Mutating an antibody Fv against a bacterial ABM domain-containing protein

A lone tryptophan is the only aromatic residue in this binding site on a bacterial ABM domain-containing protein, a surface otherwise rich in charged side chains. Every structure and outcome here is a computed prediction, and none rests on a binding measurement.

Target: MAYTYVWEYLVAPDKVGLFQRGYGPSGEWAELFRRAPGYLRTELHRDLSNPLRFLTVDYWQSRGDWEAFRARFSSEFEELDARGEKLTTRETEIGRFELAE

Starting Fv: VH: DVQLQESGPSLVKPSQTLSLTCSVTGDKVSFNGWSWIRKFPGNRLEYMGYVSSSGSTKYNPSLKSRISITRDTSKNQYYLDLNSVTTEDTATYYCANRRLEYWGQGTLVTVSA VL: DIVLTQSPATLSVTPGNSVSLSCRASQSVEFLLHWYQQKSHESPRLLIKAASSLMSGIPSRFSGSGSGTDFTLSINSVETEDFGMYFCQQSDDDPRTFGGGTKLEIK

Here is the predicted structure of the unmutated complex.
């Protein structure tokens, strides 16, 4: 079943440009994900009421594909995650979803 | 919800190796980084080091020659080994995730003859 | 190592009054300064992440401010469950370091 997860980010005011470049569908995260079988796409959404608040939505063919990605690319994931920590003041997983149909 | 639990001996003799286990539930050890922290008598906290999601380690330089942090992903556990302990290593030891958001309950380890 | 200096070492307060706790870093840590509470017989609890971001489930009477080298944790209208130790911690540079703590106690 298709697998989707949603993350919420609060971004430091002077880091918004860097965050958008890295977390958007053409950014470093999406580039890394594209190296793995089963990645579909990433969406980046900005809150209309709070310009420092963003959601990312990542789409995968299956949870198994995502888990295989995490196992295979753990070093690259860790490097991007560590850099991202210096851009954000809060990171929250909203949820993990499967296609209901 | 991520939960961490320390286990191991409460008493260790000087010159021996202090060995502790952290059991993790609610997350895969292989998907995150994991830390050890200790609190000395007198409320001083020291970050000891971590093991990353890739298995690499980074240690506080003050402990570099004596510390080893390892993991067993099949048991979903990670470990602290501190070699050549002295009475100055008496502390409450905590396991935590790399970002220090989730902490174990802590375990007091006394180093005494 | 980045040294974090917390002041005062002990702060006595009557419940209902407000207090501010200080943490000063030996060099800039930007916003990468975090606040923890530790009550007797408990593990540390993260209150404030990244200088000012209040963690879920933490009462709104807690707030954090500052950047660079000077940081403040404020507690508006202290309650009896707030007494205990408070630590700052920086994640800008390795090794990560903690401040020496401030003990918040009943006056």
């Amino acid at each position: 079943m298709a697998y989707t997860y949603v993350w919420e980010y609060l971004v430091a005011p002077d880091k918004v440009g860097l965050f958008q470049r890295g977390y958007g569908p053409s950014g470093e995260w999406a580039e890394l994900f594209r190296r793995a079988p089963g990645y579909l796409r990433t969406e980046l959404h900005r809150d209309l009421s709070n310009p420092l608040r963003f959601l990312t939505v990542d789409y995968w063919q299956s949870r198994g594909d995502w888990e295989a990605f995490r196992a295979r690319f753990s070093s690259e994931f860790e490097e991007l995650d560590a850099r991202g920590e210096k851009l954000t003041t809060r990171e929250t997983e909203i949820g993990r979803f499967e296609l209901a149909e | 919800d991520v939960q961490l639990q320390e286990s191991g001996p409460s008493l260790v003799k000087p010159s021996q190796t202090l060995s502790l286990t952290c059991s993790v539930t609610g997350d895969k050890v292989s998907f995150n980084g994991w830390s050890w922290i200790r609190k000395f008598p007198g409320n001083r906290l020291e970050y000891m080091g971590y093991v990353s999601s890739s298995g690499s380690t980074k240690y506080n330089p003050s402990l570099k020659s004596r510390i080893s942090i390892t993991r067993d992903t099949s048991k979903n556990q990670y470990y602290l080994d501190l070699n050549s302990v002295t009475t100055e290593d008496t502390a409450t030891y905590y396991c935590a995730n790399r970002r220090l958001e989730y902490w174990g309950q802590g375990t007091l380890v006394t180093v005494s003859a | 190592d980045i040294v974090l200096t917390q002041s005062p070492a002990t702060l006595s307060v009557t419940p209902g009054n407000s207090v501010s706790l200080s943490c000063r870093a030996s060099q800039s840590v930007e916003f990468l300064l975090h606040w923890y509470q530790q009550k007797s017989h408990e593990s540390p609890r993260l209150l404030i992440k990244a200088a000012s971001s209040l963690m879920s489930g933490i009462p709104s009477r807690f707030s954090g401010s500052g950047s660079g080298t000077d940081f403040t944790l404020s507690i508006n209208s202290v309650e009896t469950e707030d007494f205990g130790m408070y630590f700052c911690q920086q994640s800008d540079d390795d090794p990560r370091t903690f401040g020496g703590g401030t003990k918040l106690e009943i006056k």

HC and LC mark the binder's heavy and light chains, and unprefixed residues are the target's. Numbering is sequential along each chain.

At the start, HC F31 rests on W66, E67 and R70, while HC S52 and HC S54 hydrogen-bond to E78. HC R98 and HC R99 form salt bridges with D81 and E85, and HC R99 also reaches E91. LC F31 lies against A12, K15, L87 and T89. Each step is built on, and compared with, the best design so far.

Step 1. Up, down or flat: how does HC S54N/R98K with LC L54I/S56R affect predicted binding? Result: Flat, so the starting design stays. In CDR-H3, HC K98 pairs with E78 instead of D81 and E85, while HC N54 moves its hydrogen bond from E78 to S75. LC I54 keeps the backbone bond to R90, which LC residue 56 still only grazes. A salt bridge to K86 appears and one to K15 disappears, so the exchanges may cancel.

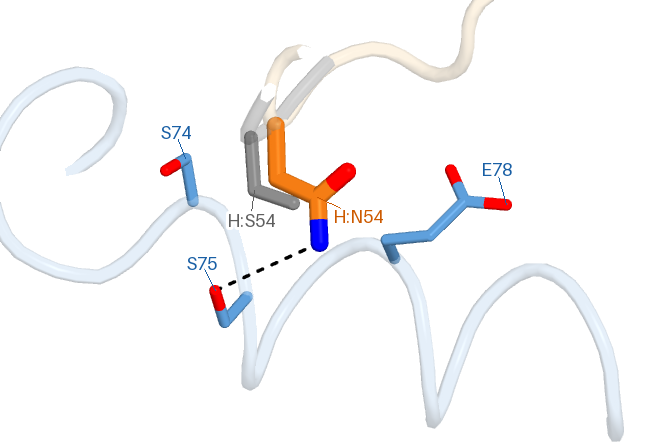
HC S54N beside S74, S75 and E78, with the old side chain gray, the new one orange and target residues blue. Each close-up shows one of several predicted models, with close polar atoms joined by dashes; a bond that most other predictions lack is treated as absent in the text.

Step 2. How does HC R98H with LC E30A alter the modelled interaction? Result: It is diminished. Histidine, shorter than arginine and mostly neutral, gives up the bridges to D81 and E85. LC A30 cannot pair with K15, and LC F31 slips off L87. Lost charge pairing is a likely cause, though the two mutations cannot be separated.

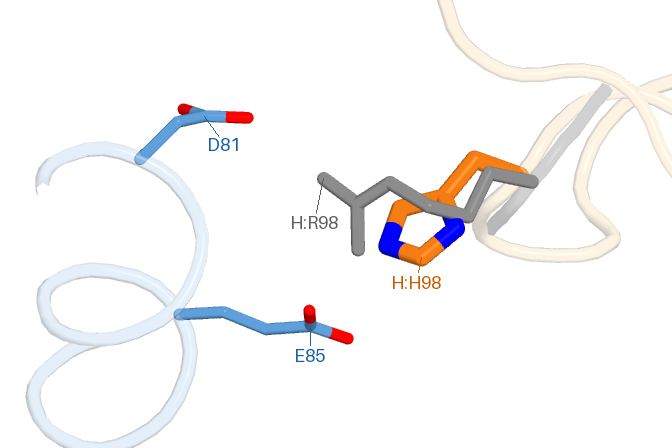
HC R98H with target residues D81 and E85.

Step 3. Is HC S54T/R99N expected to let the binder engage the target more strongly? Result: No, far less strongly. HC T54 still sits against S74 and S75 but loses its bond to E78. Neutral HC N99 makes no lasting contact where arginine bridges three acids, probably leaving that negative patch poorly compensated.

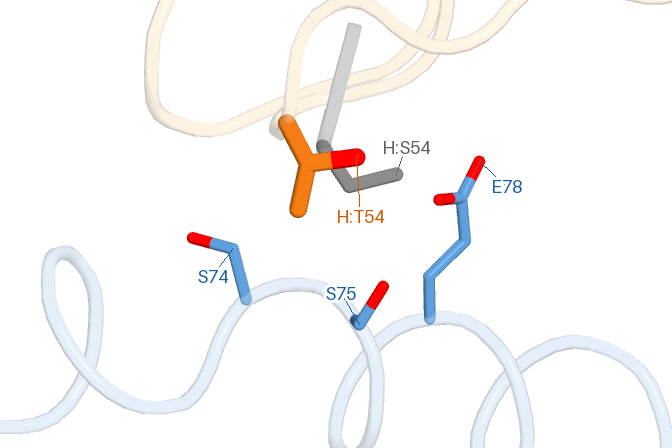
HC S54T with target residues S74, S75 and E78.

Step 4. Is HC Y50F/R99G with LC L54W/D92T an upgrade? Result: No, a predicted downgrade. Glycine removes all three salt bridges of HC R99, LC T92 loses the backbone bond to K86, and HC F50 gives up a faint touch on E78. LC W54 preserves the bond to R90, as a backbone contact can whatever the side chain.

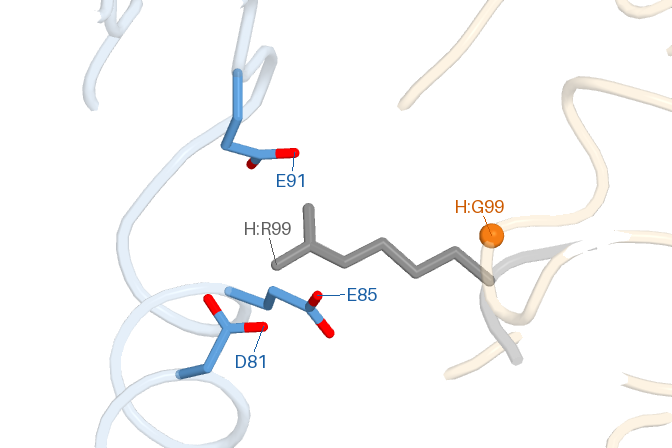
HC R99G with target residues D81, E85 and E91.

Step 5. Does HC S54G/R99S send predicted binding up or down, or leave it flat? Result: Down. HC G54 has no hydroxyl to offer E78 and merely brushes S74. HC S99, short and uncharged, engages none of the acids. Three neutral replacements now suggest that HC position 99 needs a positive charge, although none is tested alone.

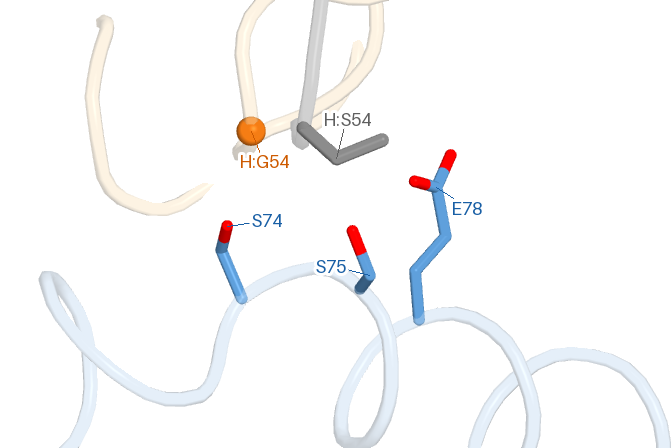
HC S54G with target residues S74, S75 and E78.

Step 6. What does HC K28S/F31E/S52N with LC F31W do to the computed interaction? Result: It is greatly diminished. No reliable bound arrangement emerges, so the new contacts are unknown. Replacing the ring that rests on W66 with an acid near E67 is plausibly costly, but the changes facing E78 and T89 could also contribute.

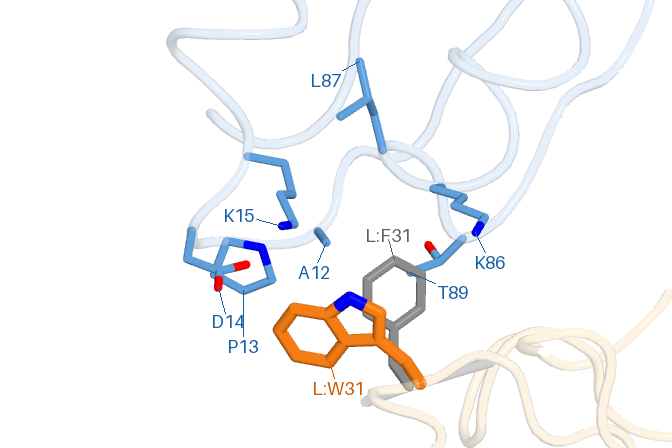
LC F31W laid onto the earlier design's pose, near A12, K15, L87 and T89.

Step 7. Will HC S54N/R98Y make the binder hold the target more strongly in the model? Result: No, less strongly. HC Y98 only skims E85 and forms no salt bridge. HC N54 bonds to S75 and HC S53 picks up E78, much as in step 1. That variant holds level with lysine at HC position 98, which points to the missing charge here.

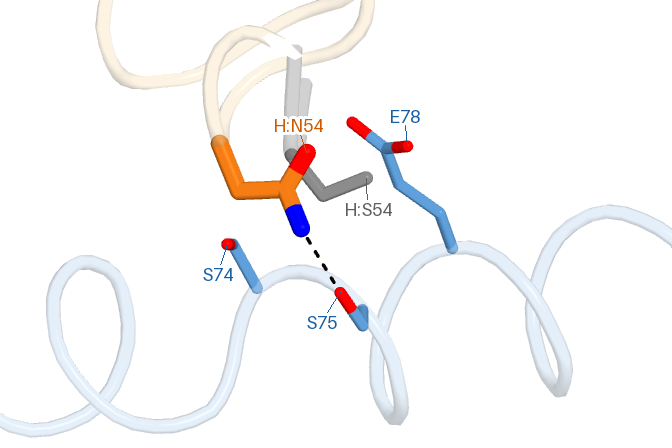
HC S54N with target residues S74, S75 and E78.

Step 8. Is HC V29I/S52A/R99K an upgrade? Result: Yes, a predicted upgrade, and all three mutations carry forward. HC K99 keeps the positive charge and bridges E85 and E91, though not D81. HC A52 lies against E78 without the former hydrogen bond, and HC I29 stays off the target. These contacts do not explain the gain.

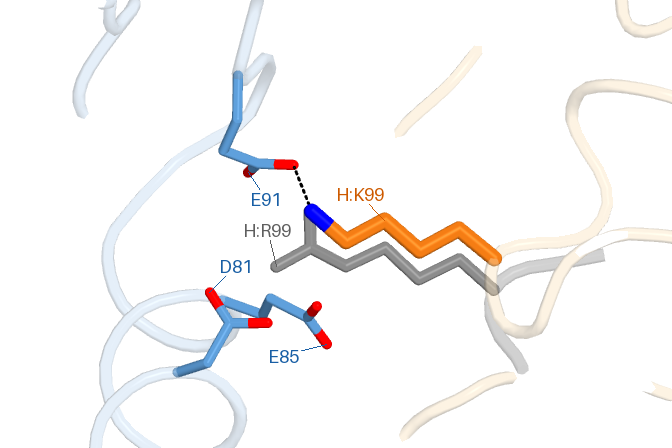
HC R99K with target residues D81, E85 and E91.

Step 9. Up, down or flat: where does HC F31W/S53A/K58S with LC D92E take predicted binding? Result: Up, making this the best design so far. The broader ring of HC W31 covers W66, R70 and A71. HC A53 settles against S74 and E78, and both it and HC G33 make backbone hydrogen bonds with E78. HC R98 adds a bridge to E78 and contact with A82, while HC S54 releases E78 and HC K99 releases E91. LC E92 keeps the backbone bond to K86 but not a salt bridge, and HC S58 stays clear of the target. A closer fit around E78 may outweigh the losses.

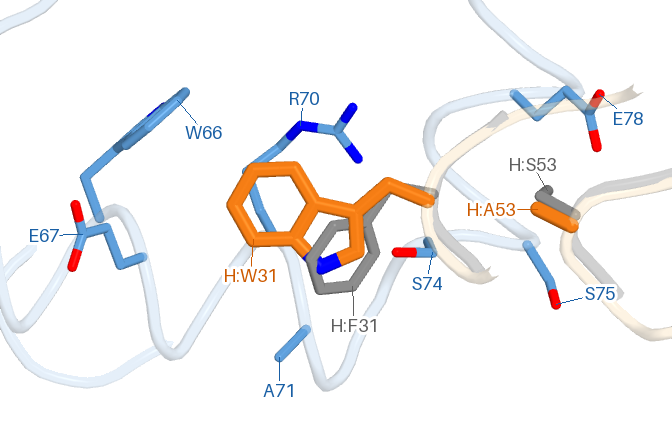
HC F31W/S53A near W66, R70, A71, S74 and E78, with the old binder laid onto the new pose.

Step 10. How does HC A52R/R98N with LC A50S change the modelled interaction? Result: It is sharply diminished. HC N98 forfeits the bridges to E78, D81 and E85 and the contact with A82. HC R52 hardly reaches E78, so a charge placed there seems no substitute. LC S50 stays against T89.

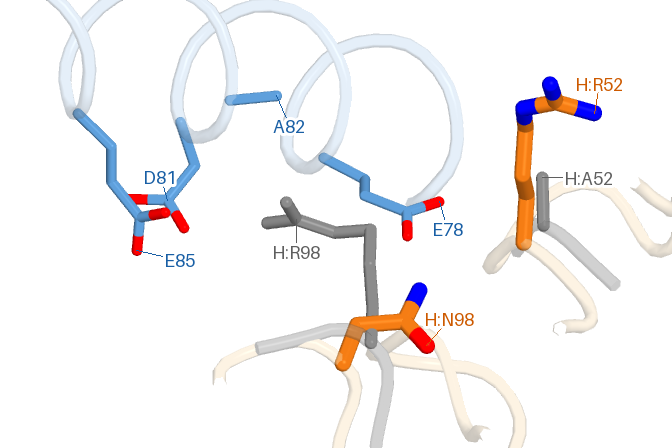
HC A52R/R98N with target residues E78, D81, A82 and E85.

Step 11. Is the binder predicted to engage more strongly with HC S30R and LC L32A? Result: No, much less strongly. Leucine leans on K86, whose long aliphatic stem suits a nonpolar partner, and alanine falls short of it. HC R30 only grazes A71. The HC G33 bond to E78 and the packing on S74 and A82 also go, so either mutation may be responsible.

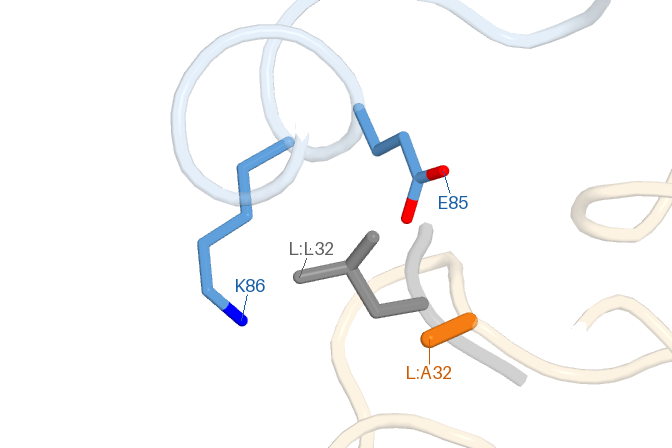
LC L32A with target residues E85 and K86.

Step 12. Is HC G33S/A53S/S54T/K99R an upgrade? Result: No, a large predicted downgrade. Both new serines add hydrogen bonds to E78, and HC T54 meets S75. However, HC R98 loses its bridge to E78, and HC R99 pairs with E91 in place of E85. The hydroxyls may displace a more valuable charged partner from E78.

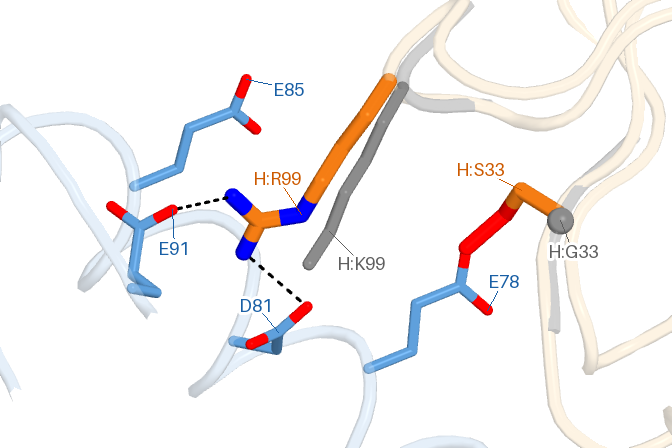
HC G33S/K99R with target residues E78, D81, E85 and E91.

Step 13. With HC A53Q and LC F31W/L32M, is computed binding up, down or flat? Result: Far down. LC W31 touches K15 but leaves L87, T88 and T89, and LC M32 comes off K86. HC Q53 reaches R70 and F77, while E78 loses its bond to HC G33 and its bridge to HC R98. Larger side chains seem to unsettle two snug regions.

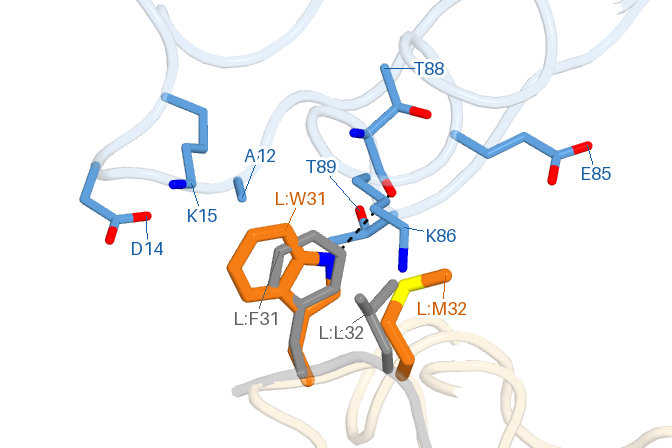
LC F31W/L32M with target residues A12, K15, K86, T88 and T89.

Step 14. How does HC I29V with LC E92D alter the predicted interaction? Result: It is essentially unaltered, and neither reversion is kept. HC residue 29 has no stable target contact in either form. Both acids at LC position 92 bond to K86 through the backbone, so their length apparently matters little.

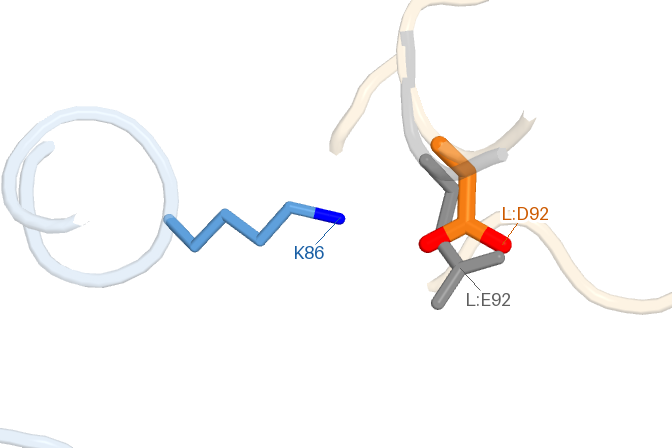
LC E92D with target residue K86.

Step 15. Will HC G33Y with LC S91N let the modelled binder engage more strongly? Result: No, far less strongly. Tyrosine presses on E78 in place of glycine's backbone bond, and HC A53 no longer fits against that glutamate. LC N91 remains at the fringe, near E85 and K86. Crowding around E78 is the likelier explanation.

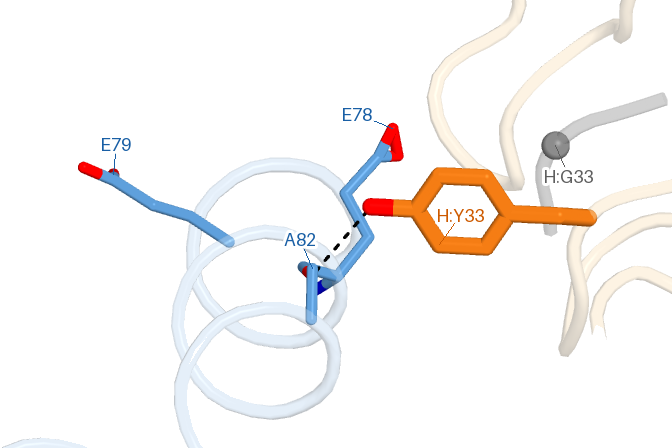
HC G33Y with target residues E78, E79 and A82.

Step 16. Is HC E101R with LC V29I an upgrade? Result: Yes, a predicted upgrade, and both mutations are kept. Neither position contacts the target consistently, before or after. Elsewhere, HC S54 gains a backbone bond to S75, and LC E30 approaches the like-charged D14. Swapping an acid for a base may suit this acidic site at long range, but direct contacts leave the cause open.

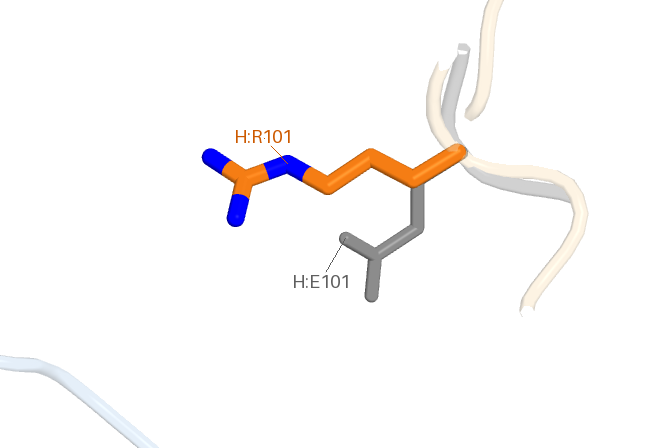
HC E101R, with no target residue close enough to be drawn.

Step 17. Up, down or flat: how does LC F31D/A50S affect predicted binding? Result: Steeply down. The complex cannot be modelled with confidence. Aspartate replaces a ring that spans A12 and K86 through T89, and a small charged group is poorly suited to that packing. LC S50 retains its T89 contact in step 10, so suspicion falls mainly on LC D31.

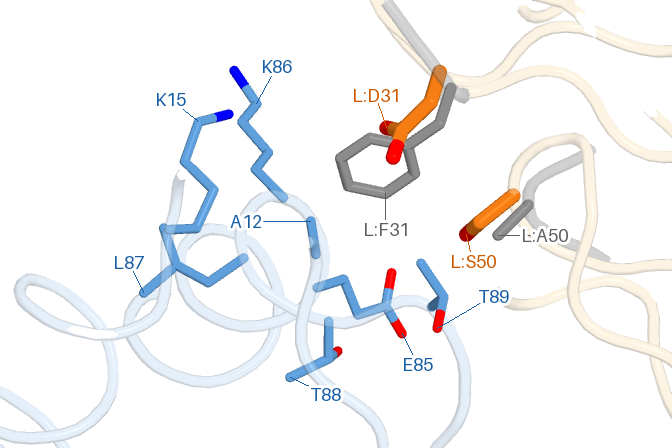
LC F31D/A50S with target residues A12, K86, L87, T88 and T89.

The best design overall comes from step 16 and is predicted to bind far better than the start, with a confidently modelled interface. It carries HC V29I/F31W/S52A/S53A/K58S/R99K/E101R and LC V29I/D92E.

Final Fv: VH: DVQLQESGPSLVKPSQTLSLTCSVTGDKISWNGWSWIRKFPGNRLEYMGYVAASGSTSYNPSLKSRISITRDTSKNQYYLDLNSVTTEDTATYYCANRKLRYWGQGTLVTVSA VL: DIVLTQSPATLSVTPGNSVSLSCRASQSIEFLLHWYQQKSHESPRLLIKAASSLMSGIPSRFSGSGSGTDFTLSINSVETEDFGMYFCQQSEDDPRTFGGGTKLEIK

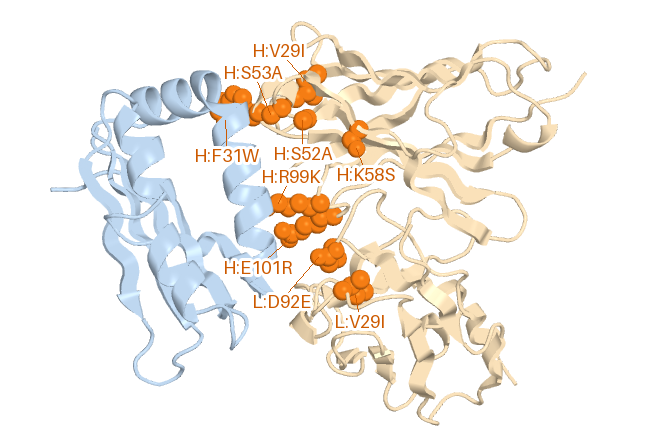
The whole final complex, with the target pale blue, the binder pale orange and side chains that differ from the start as orange spheres.

What does this target want? The predictions favor long, positive side chains at HC positions 98 and 99, facing E78, D81 and E85, with arginine and lysine respectively in the best design. They favor small residues, HC G33 and HC A53, that let E78 approach the backbone. Aromatic rings flank this charged center: HC W31 on W66, R70 and A71, and LC F31 across A12 and K86 through T89. LC L32 supplies nonpolar contact with K86 and LC K49 pairs with E91, while LC positions 54 and 92 contribute backbone bonds.

The predictions disfavor neutral residues at HC positions 98 and 99, added bulk or hydroxyls at HC positions 33 and 53, an acid in place of either ring, tryptophan at LC position 31, and a shortened LC L32. Because every step combines mutations, each preference is an inference rather than an isolated effect.